Case study: a nanobody and the DUF5082 domain-containing protein of Staphylococcus

The target is a DUF5082 domain-containing protein from Staphylococcus, and the sequence used may be one domain of it, numbered sequentially from its first residue: MVDMSNKGELIKKRVELQNKKESVASDISDLKSKKERLEKAKQSAEQIKDDYQNQKNSYNNVEISESNWKGERRKDNDEKKEDLDDAIKQYGDKYKDIIDKFNDDISKLSKDISSLEDKLDGINNSIKALDQEIENA
The starting binder is a nanobody, also numbered sequentially rather than by an antibody scheme: QVQLVESGGGLVQAGGSLRLSCTASGRIDSNWLFAWFRQAPGKEREFLATVYVKNDFEYYMDSVKGRFTISRDKGKNTVYLQMDSLKPEDTAVYYCTALPILGGGYSYWGQGTQVTVSS

Backbone model:
Amino acid sequence: MVDMSNKGELIKKRVELQNKKESVASDISDLKSKKERLEKAKQSAEQIKDDYQNQKNSYNNVEISESNWKGERRKDNDEKKEDLDDAIKQYGDKYKDIIDKFNDDISKLSKDISSLEDKLDGINNSIKALDQEIENA
Amino acid sequence: QVQLVESGGGLVQAGGSLRLSCTASGRIDSNWLFAWFRQAPGKEREFLATVYVKNDFEYYMDSVKGRFTISRDKGKNTVYLQMDSLKPEDTAVYYCTALPILGGGYSYWGQGTQVTVSS
């Protein structure tokens, strides 16, 4: 016959494990929601970058023939084109950095979620074993 | 899906008694525990007592043993917490829970009922 204090301790452990399970499950749900929001934000940034790249490609297909320009006017247009090319490059680099940061943050969230899912599996296995002990007690 | 509704809370003087009720809507199988918890302001939630539906095994934490009695009405999906010899430190929100055993599910929680014990 199992000691009544032993069955009581098993049930106390069972209640404590249930609380821990539910806390971990809530943390997983919260992190998954955050990851989904970041993935949507990244998708929007990727669309903006793709649209920008298409505009950049269209711009690069426009050339100004040197034979059609006079000295000072040609030099002024070359300087303006160089300024615009620099701005286009900086704009593209900015969005690449933004997307890289999203990928880093999403990767960290994925690792944290996976770690918590492993913890939850361990808790569920402990609960299963404990439930058998409670039934035998 | 199961919903739990607590009732019976209120204001009582020290030394007095209250009986809390918790009614479950929905199916509760024999492999379930009913439990009472409480949470005082600024404190963590505290487990108090439980009853196993399958065999009516009762367990009490030392803080309430001898003063509180858990019981249930098998025909009405209702569990009770009879609280006697109440002290000001028993002031808290009291929660009823139902948790499955052997099935690996999640607990159901009531919204809580306030118990206030005046000195």
Every structure and every outcome described here was computed, and nothing was measured in a laboratory.

The first step made one swap, L to F at position 102, in the binder's third CDR loop. The incumbent, here the starting design, used the backbone of L102 for a hydrogen bond to target D131, while the side chain lay against target D131 and E135. The swap was superior by the score, so F102 was carried forward. The modelled contacts were the same as before and do not explain the gain. Phenylalanine is larger and aromatic, and may simply cover more of the same surface.

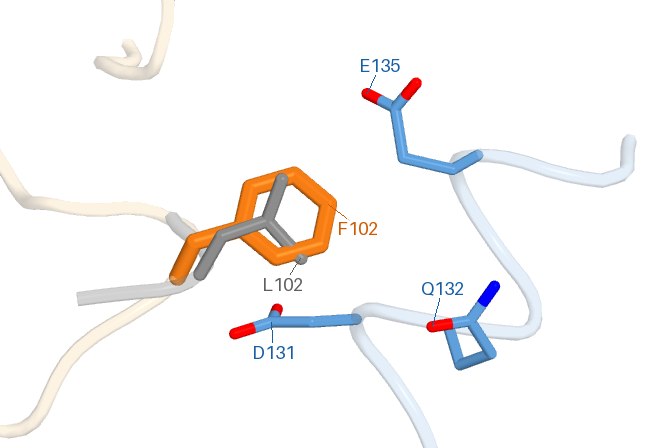
Close-up of L to F at position 102, with the old side chain in gray, the new one in orange and target residues D131, Q132 and E135 in blue. Dashes in these pictures mark polar contacts in a single prediction; the text goes by what most predictions agree on, which may be fewer bonds.

The second step combined three swaps: Y to F at position 52 and N to A at position 55, both in the second CDR loop, and Y to R at position 106 in the third. In the incumbent, Y52 made slight contact with target E135 and N55 with target K7, while Y106 lay against target K21, E22 and A25. The triple variant was far inferior by the score, and the incumbent stayed. The model gave no trustworthy placement for the new side chains. One possible factor is R106, which would bring a positive charge near the positive K21, but the three swaps were not separated.

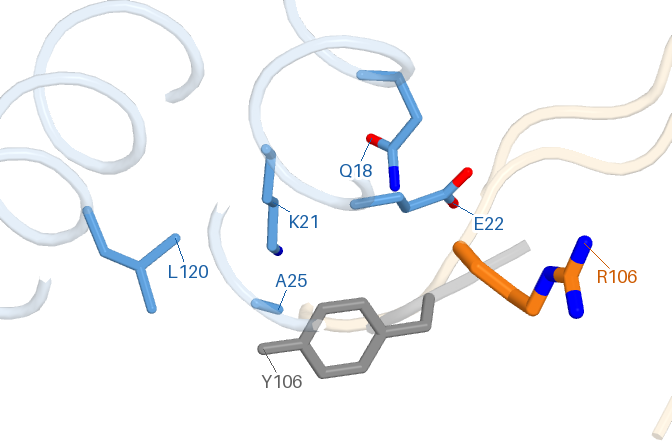
Close-up of Y to R at position 106, near target residues Q18, K21, E22, A25 and L120.

The next step changed P to K at position 100, in the third CDR loop. The proline's backbone hydrogen-bonded to target R14, and its ring rested on target Q18. Alone, the swap was inferior by the score and was dropped. No reliable set of contacts came with it. Lysine and R14 are both positively charged, so some repulsion is a plausible cost.

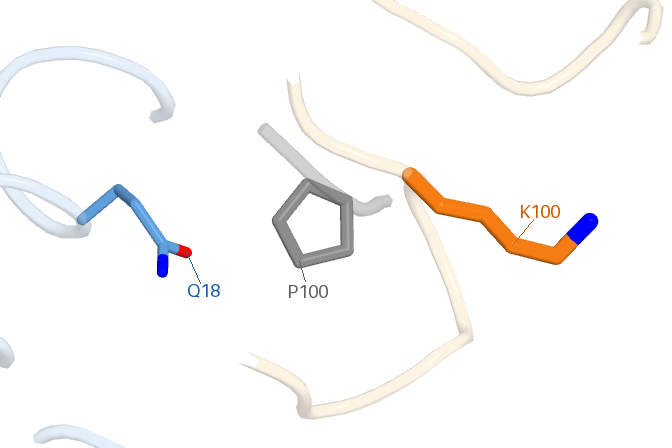
Close-up of P to K at position 100, near target residue Q18.

Three swaps in the second CDR loop followed together: Y to H at position 52, F to W at position 57 and Y to D at position 59. Y52 still only grazed target E135. F57 was packed among target M4, K7, G8 and I11, and Y59 covered target G8 and K12. This variant was inferior by the score, leaving the incumbent in place. Its interface could not be modelled with confidence. Aspartate is much smaller than tyrosine and lacks its aromatic ring, so lost coverage at position 59 may have contributed, though the other two swaps cannot be excluded.

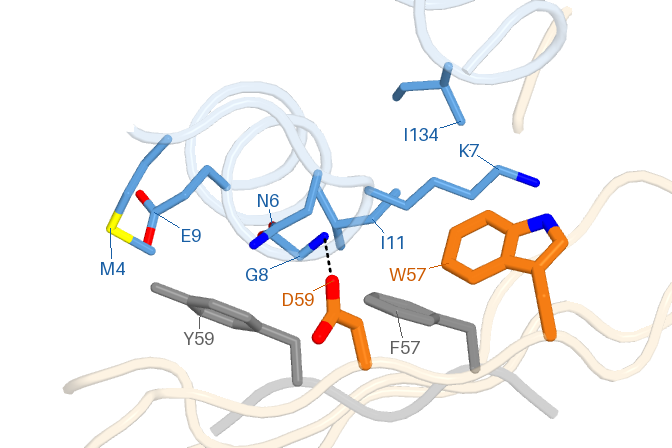
Close-up of F to W at position 57 and Y to D at position 59, near target residues M4, N6, K7, G8, E9, I11 and I134.

The following step joined L to I at position 33, in the first CDR loop, with Y to R at position 59 and F to L at position 102. L33 packed against target I11, and Y59 against target G8 and K12. F102 held its backbone hydrogen bond to target D131 and lay over D131 and E135. The combination was inferior by the score, so the incumbent remained. Its predicted contacts were too uncertain to read. Arginine at 59 would place a positive charge near the positive K12, one possible penalty among three untested separately.

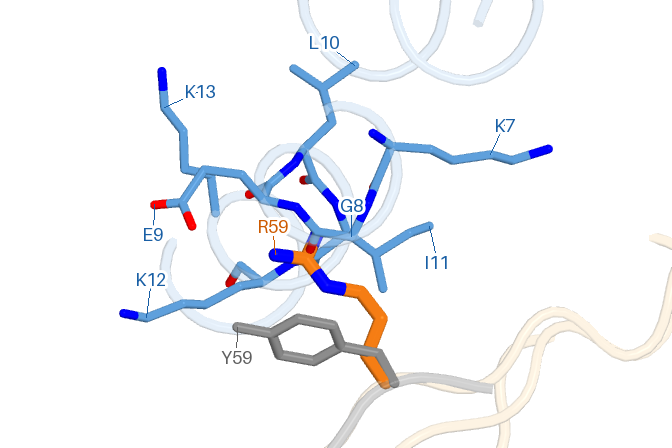
Close-up of Y to R at position 59, laid onto the earlier design's pose, near target residues K7, G8, E9, L10, I11, K12 and K13.

The step after that replaced G with L at position 105, in the third CDR loop. Glycine has no side chain to offer, but its backbone made hydrogen bonds to target Q18 and K21. The swap was far inferior by the score and was not carried forward. The model did not settle on a dependable arrangement. Leucine adds bulk where the backbone had been close to the target, which may have disturbed those bonds.

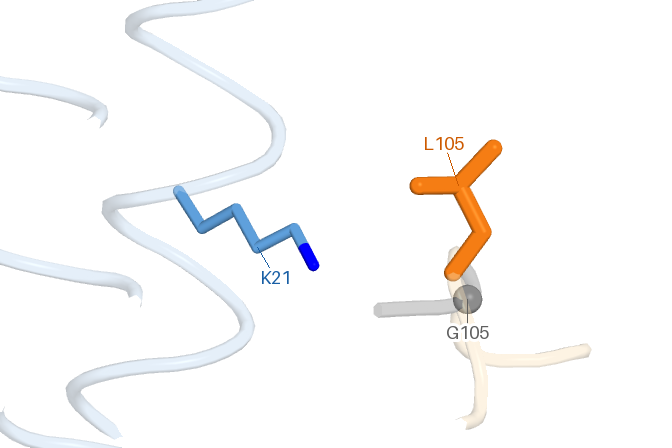
Close-up of G to L at position 105, near target residue K21.

Another step altered the third CDR loop at three points: L to V at position 99, F to L at position 102 and Y to R at position 106. L99 packed on target V15 and Q18, F102 on target D131 and E135 with its backbone bonded to D131, and Y106 on target K21, E22 and A25. The result was far inferior by the score, and the incumbent stood. Where the new residues would sit remained unclear. Both V99 and L102 are smaller than the residues they replaced, so reduced nonpolar coverage is a reasonable suspicion, but no single swap can be blamed.

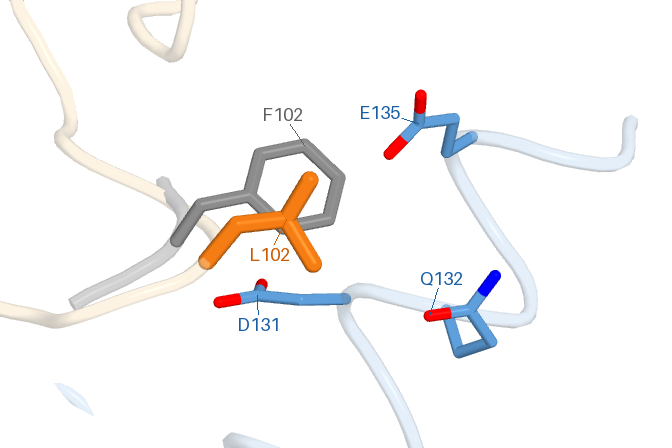
Close-up of F to L at position 102, near target residues D131, Q132 and E135.

The same three positions were then given L to E at 99, F to E at 102 and Y to F at 106. The contacts at stake were those just described: L99 on V15 and Q18, F102 on D131 and E135, and Y106 on K21, E22 and A25. This variant too was far inferior by the score and was set aside. It yielded no contacts that could be trusted. Glutamate at 102 would face the acidic D131 and E135, so repulsion between like charges may have weighed on the prediction, alongside the unseparated effects at 99 and 106.

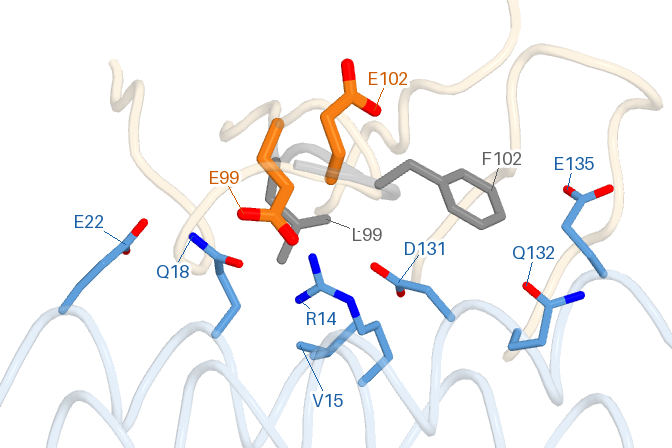
Close-up of F to E at position 102 and L to E at position 99, laid onto the earlier design's pose, near target residues R14, V15, Q18, E22, D131, Q132 and E135.

A single swap came next, T to W at position 50, in the second CDR loop. The threonine made only light contact with target I11. The change was far inferior by the score, and T50 was retained. The predicted interface lost its definition. Tryptophan is far larger than threonine, and there may be no room for it here.

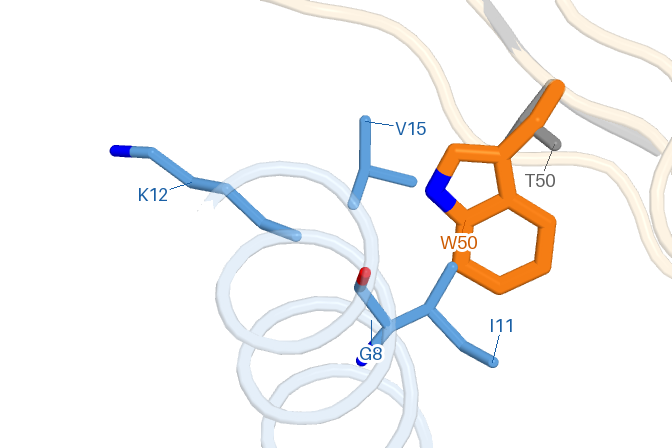
Close-up of T to W at position 50, laid onto the earlier design's pose, near target residues G8, I11, K12 and V15.

The next step changed Y to L at position 52, in the second CDR loop, where the tyrosine had only brushed target E135. It was superior by the score, and L52 joined the incumbent. The leucine now packed on target I11, a pairing of nonpolar side chains that probably suits this spot. F102 gained packing on target I134. In exchange, L33 lost most of its hold on I11, and the backbone hydrogen bonds from F102 to D131 and from G104 to K21 disappeared.

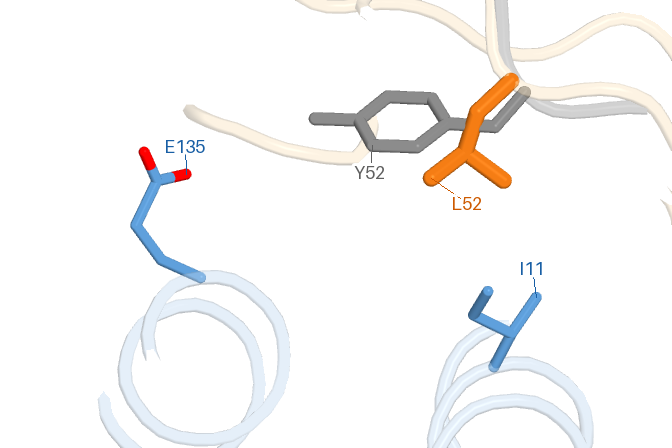
Close-up of Y to L at position 52, near target residues I11 and E135.

Three swaps were then tested together: L to I at position 33, P to K at position 100 and I to R at position 101. L33 now made only light contact with target I11 and V15. P100 kept its backbone hydrogen bond to target R14 and its packing on Q18, while I101 lay against target I134. The set was superior by the score, and all three were carried forward. I33 packed on I11. R101 formed a salt bridge with E135, hydrogen-bonded through its side chain to the backbone of D131, and packed on D131 and I134. K100 merely touched R14. Opposite charges make R101 a likely contributor, but the gain belongs to the set, and K100 may be a tolerated cost. Elsewhere, T50 gained packing on I11, Y59 gained packing on E9, and F102 recovered its backbone bond to D131 but left I134. G105 lost its backbone bond to K21, and Y106 its packing there.

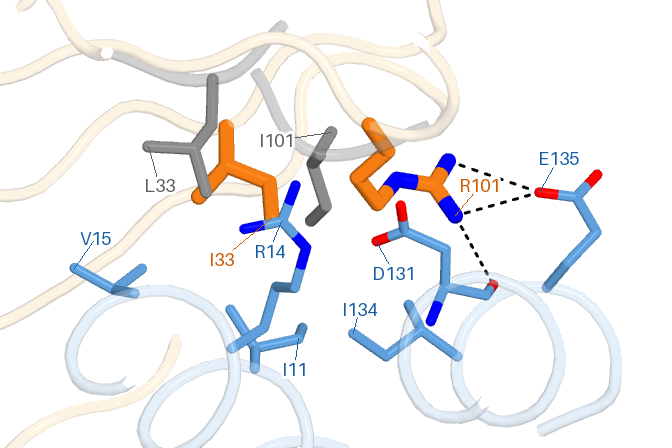
Close-up of I to R at position 101 and L to I at position 33, near target residues I11, R14, V15, D131, I134 and E135.

Another triple step brought N to D at position 55, G to S at position 103 and Y to P at position 106. N55 lightly touched target K7, G103 had no steady contact with the target, and Y106 packed on target E22. Together they were superior by the score and became part of the incumbent. D55 formed a salt bridge with K7, a natural match of opposite charges and perhaps part of the gain. S103 still had no steady contact, and P106 made only slight contact with Q18 and E22. Around them, L52 added packing on I134, L99 added packing on R14, and the K54 side chain gained a hydrogen bond to the backbone of E135. The separate contributions are unknown.

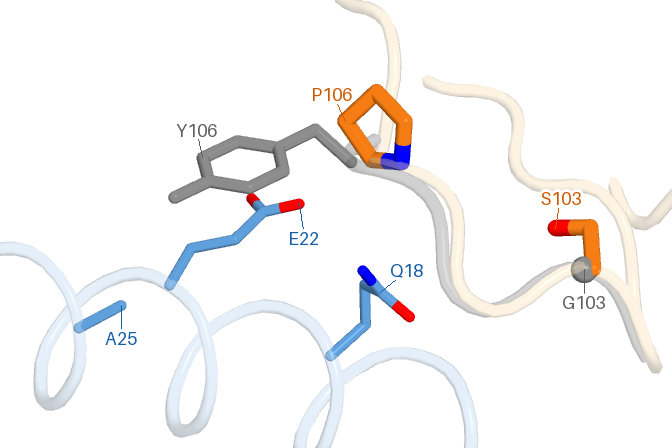
Close-up of Y to P at position 106 and G to S at position 103, near target residues Q18, E22 and A25.

Position 101 was then revisited with R to H. In the incumbent, R101 bridged to target E135, hydrogen-bonded to the backbone of target D131, and packed on D131 and I134. The swap was inferior by the score, so R101 stayed. Histidine kept a hydrogen bond to D131 and packing on it, but lost the salt bridge to E135 and the contact with I134. Its shorter side chain, usually less charged, probably serves this acidic patch less well. L52 also left I134, and K54 lost its packing on E135 and its hydrogen bond to that residue's backbone.

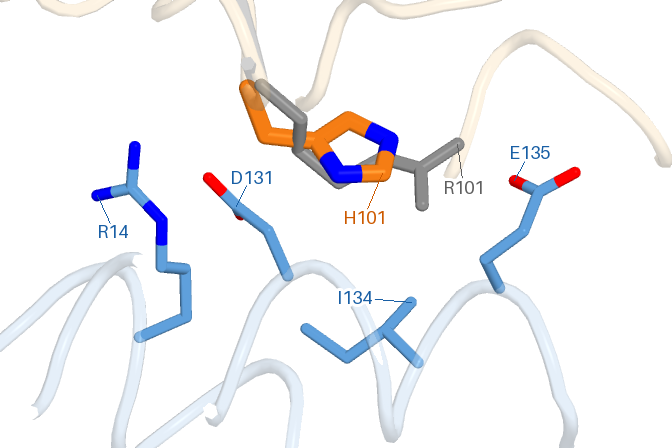
Close-up of R to H at position 101, near target residues R14, D131, I134 and E135.

The next step put K to W at position 54, L to S at position 99 and S to N at position 107. K54 made a salt bridge with target E135, packed on it and hydrogen-bonded to its backbone. L99 packed on target R14, V15 and Q18. S107 hydrogen-bonded to target E22 through both its backbone and its side chain. The variant was far inferior by the score and was discarded. The model could not place the altered residues convincingly. Tryptophan carries no charge to pair with E135, which may be one loss among several.

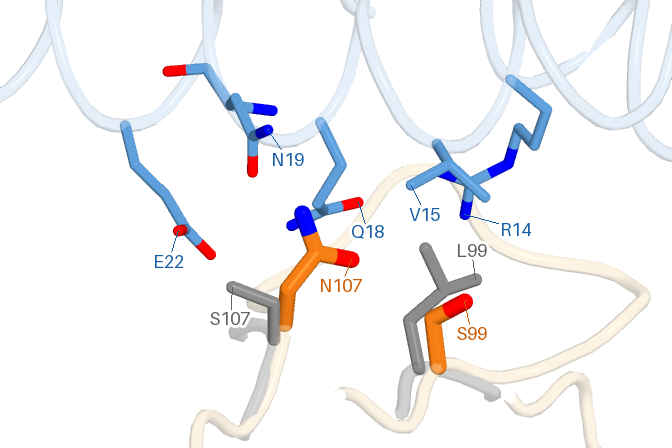
Close-up of L to S at position 99 and S to N at position 107, laid onto the earlier design's pose, near target residues R14, V15, Q18, N19 and E22.

A further step combined Y to R at position 59, F to L at position 102 and P to V at position 106. Y59 packed on target G8, E9 and K12 and hydrogen-bonded to E9. F102 packed on target D131, Q132 and E135, with its backbone bonded to D131. P106 touched Q18 and E22 only lightly. The outcome was far inferior by the score, and the incumbent was unchanged. R59 did form a salt bridge with E9 while still packing on G8 and K12, and V106 behaved much like P106. L102, however, had no steady contact left, and the smaller side chain may be part of the reason. I33 gained packing on V15, and R101 gained packing on R14 and a salt bridge with D131. L52 lost I134, and K54 lost its packing on E135 and its backbone-directed bond there. The new charge pairs evidently did not make up for the whole change.

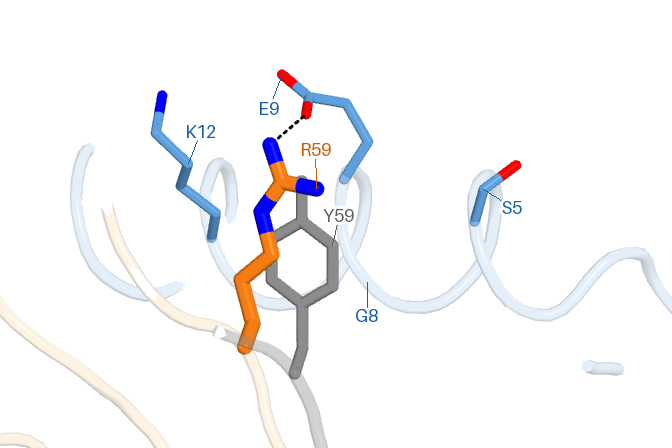
Close-up of Y to R at position 59, near target residues S5, G8, E9 and K12.

The best design overall was the incumbent formed when D55, S103 and P106 were added. It also carries I33, L52, K100, R101 and F102, and it was far superior by the score to the starting design, with a confidently predicted interface: QVQLVESGGGLVQAGGSLRLSCTASGRIDSNWIFAWFRQAPGKEREFLATVLVKDDFEYYMDSVKGRFTISRDKGKNTVYLQMDSLKPEDTAVYYCTALKRFSGGPSYWGQGTQVTVSS

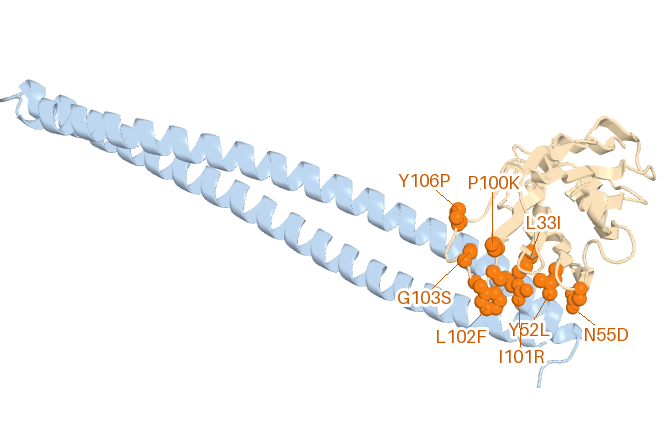
The whole final complex, with the target in pale blue, the binder in pale orange and the side chains that differ from the start as orange spheres.

For this target, the predictions favor a nonpolar center with charged contacts around it. Around target I11, they favor leucine at binder position 52 and a branched nonpolar residue at 33, where both leucine and isoleucine appeared in leading designs. F57 also packs there, though its only replacement, tryptophan, was tested in company. Position 50 should stay small, since tryptophan alone was far inferior. L99 covers target V15 and its neighbors, and every replacement tried there, always within a combination, fared far worse.

Charge should follow the target's own. Arginine at 101 suits D131 and E135 better than histidine, K54 pairs with E135, and D55 pairs with K7, although the benefits of K54 and D55 were never isolated. At 102, phenylalanine is favored over leucine by a direct comparison, and glutamate beside the same acidic residues looks unwise. Tyrosine at 59 is the safer choice: aspartate and arginine both appeared only in losing combinations, even when arginine found E9.

In the third loop, glycine at 105 should be left alone, because its backbone does the work and leucine was far inferior. S107 is worth keeping for its bonds to E22, though that rests on one mixed variant. Position 106 does not need an aromatic residue, as proline sat in the best design, but arginine near K21 is a doubtful choice. Lysine at 100 was inferior alone yet acceptable alongside I33 and R101, so it is better seen as tolerated than as needed.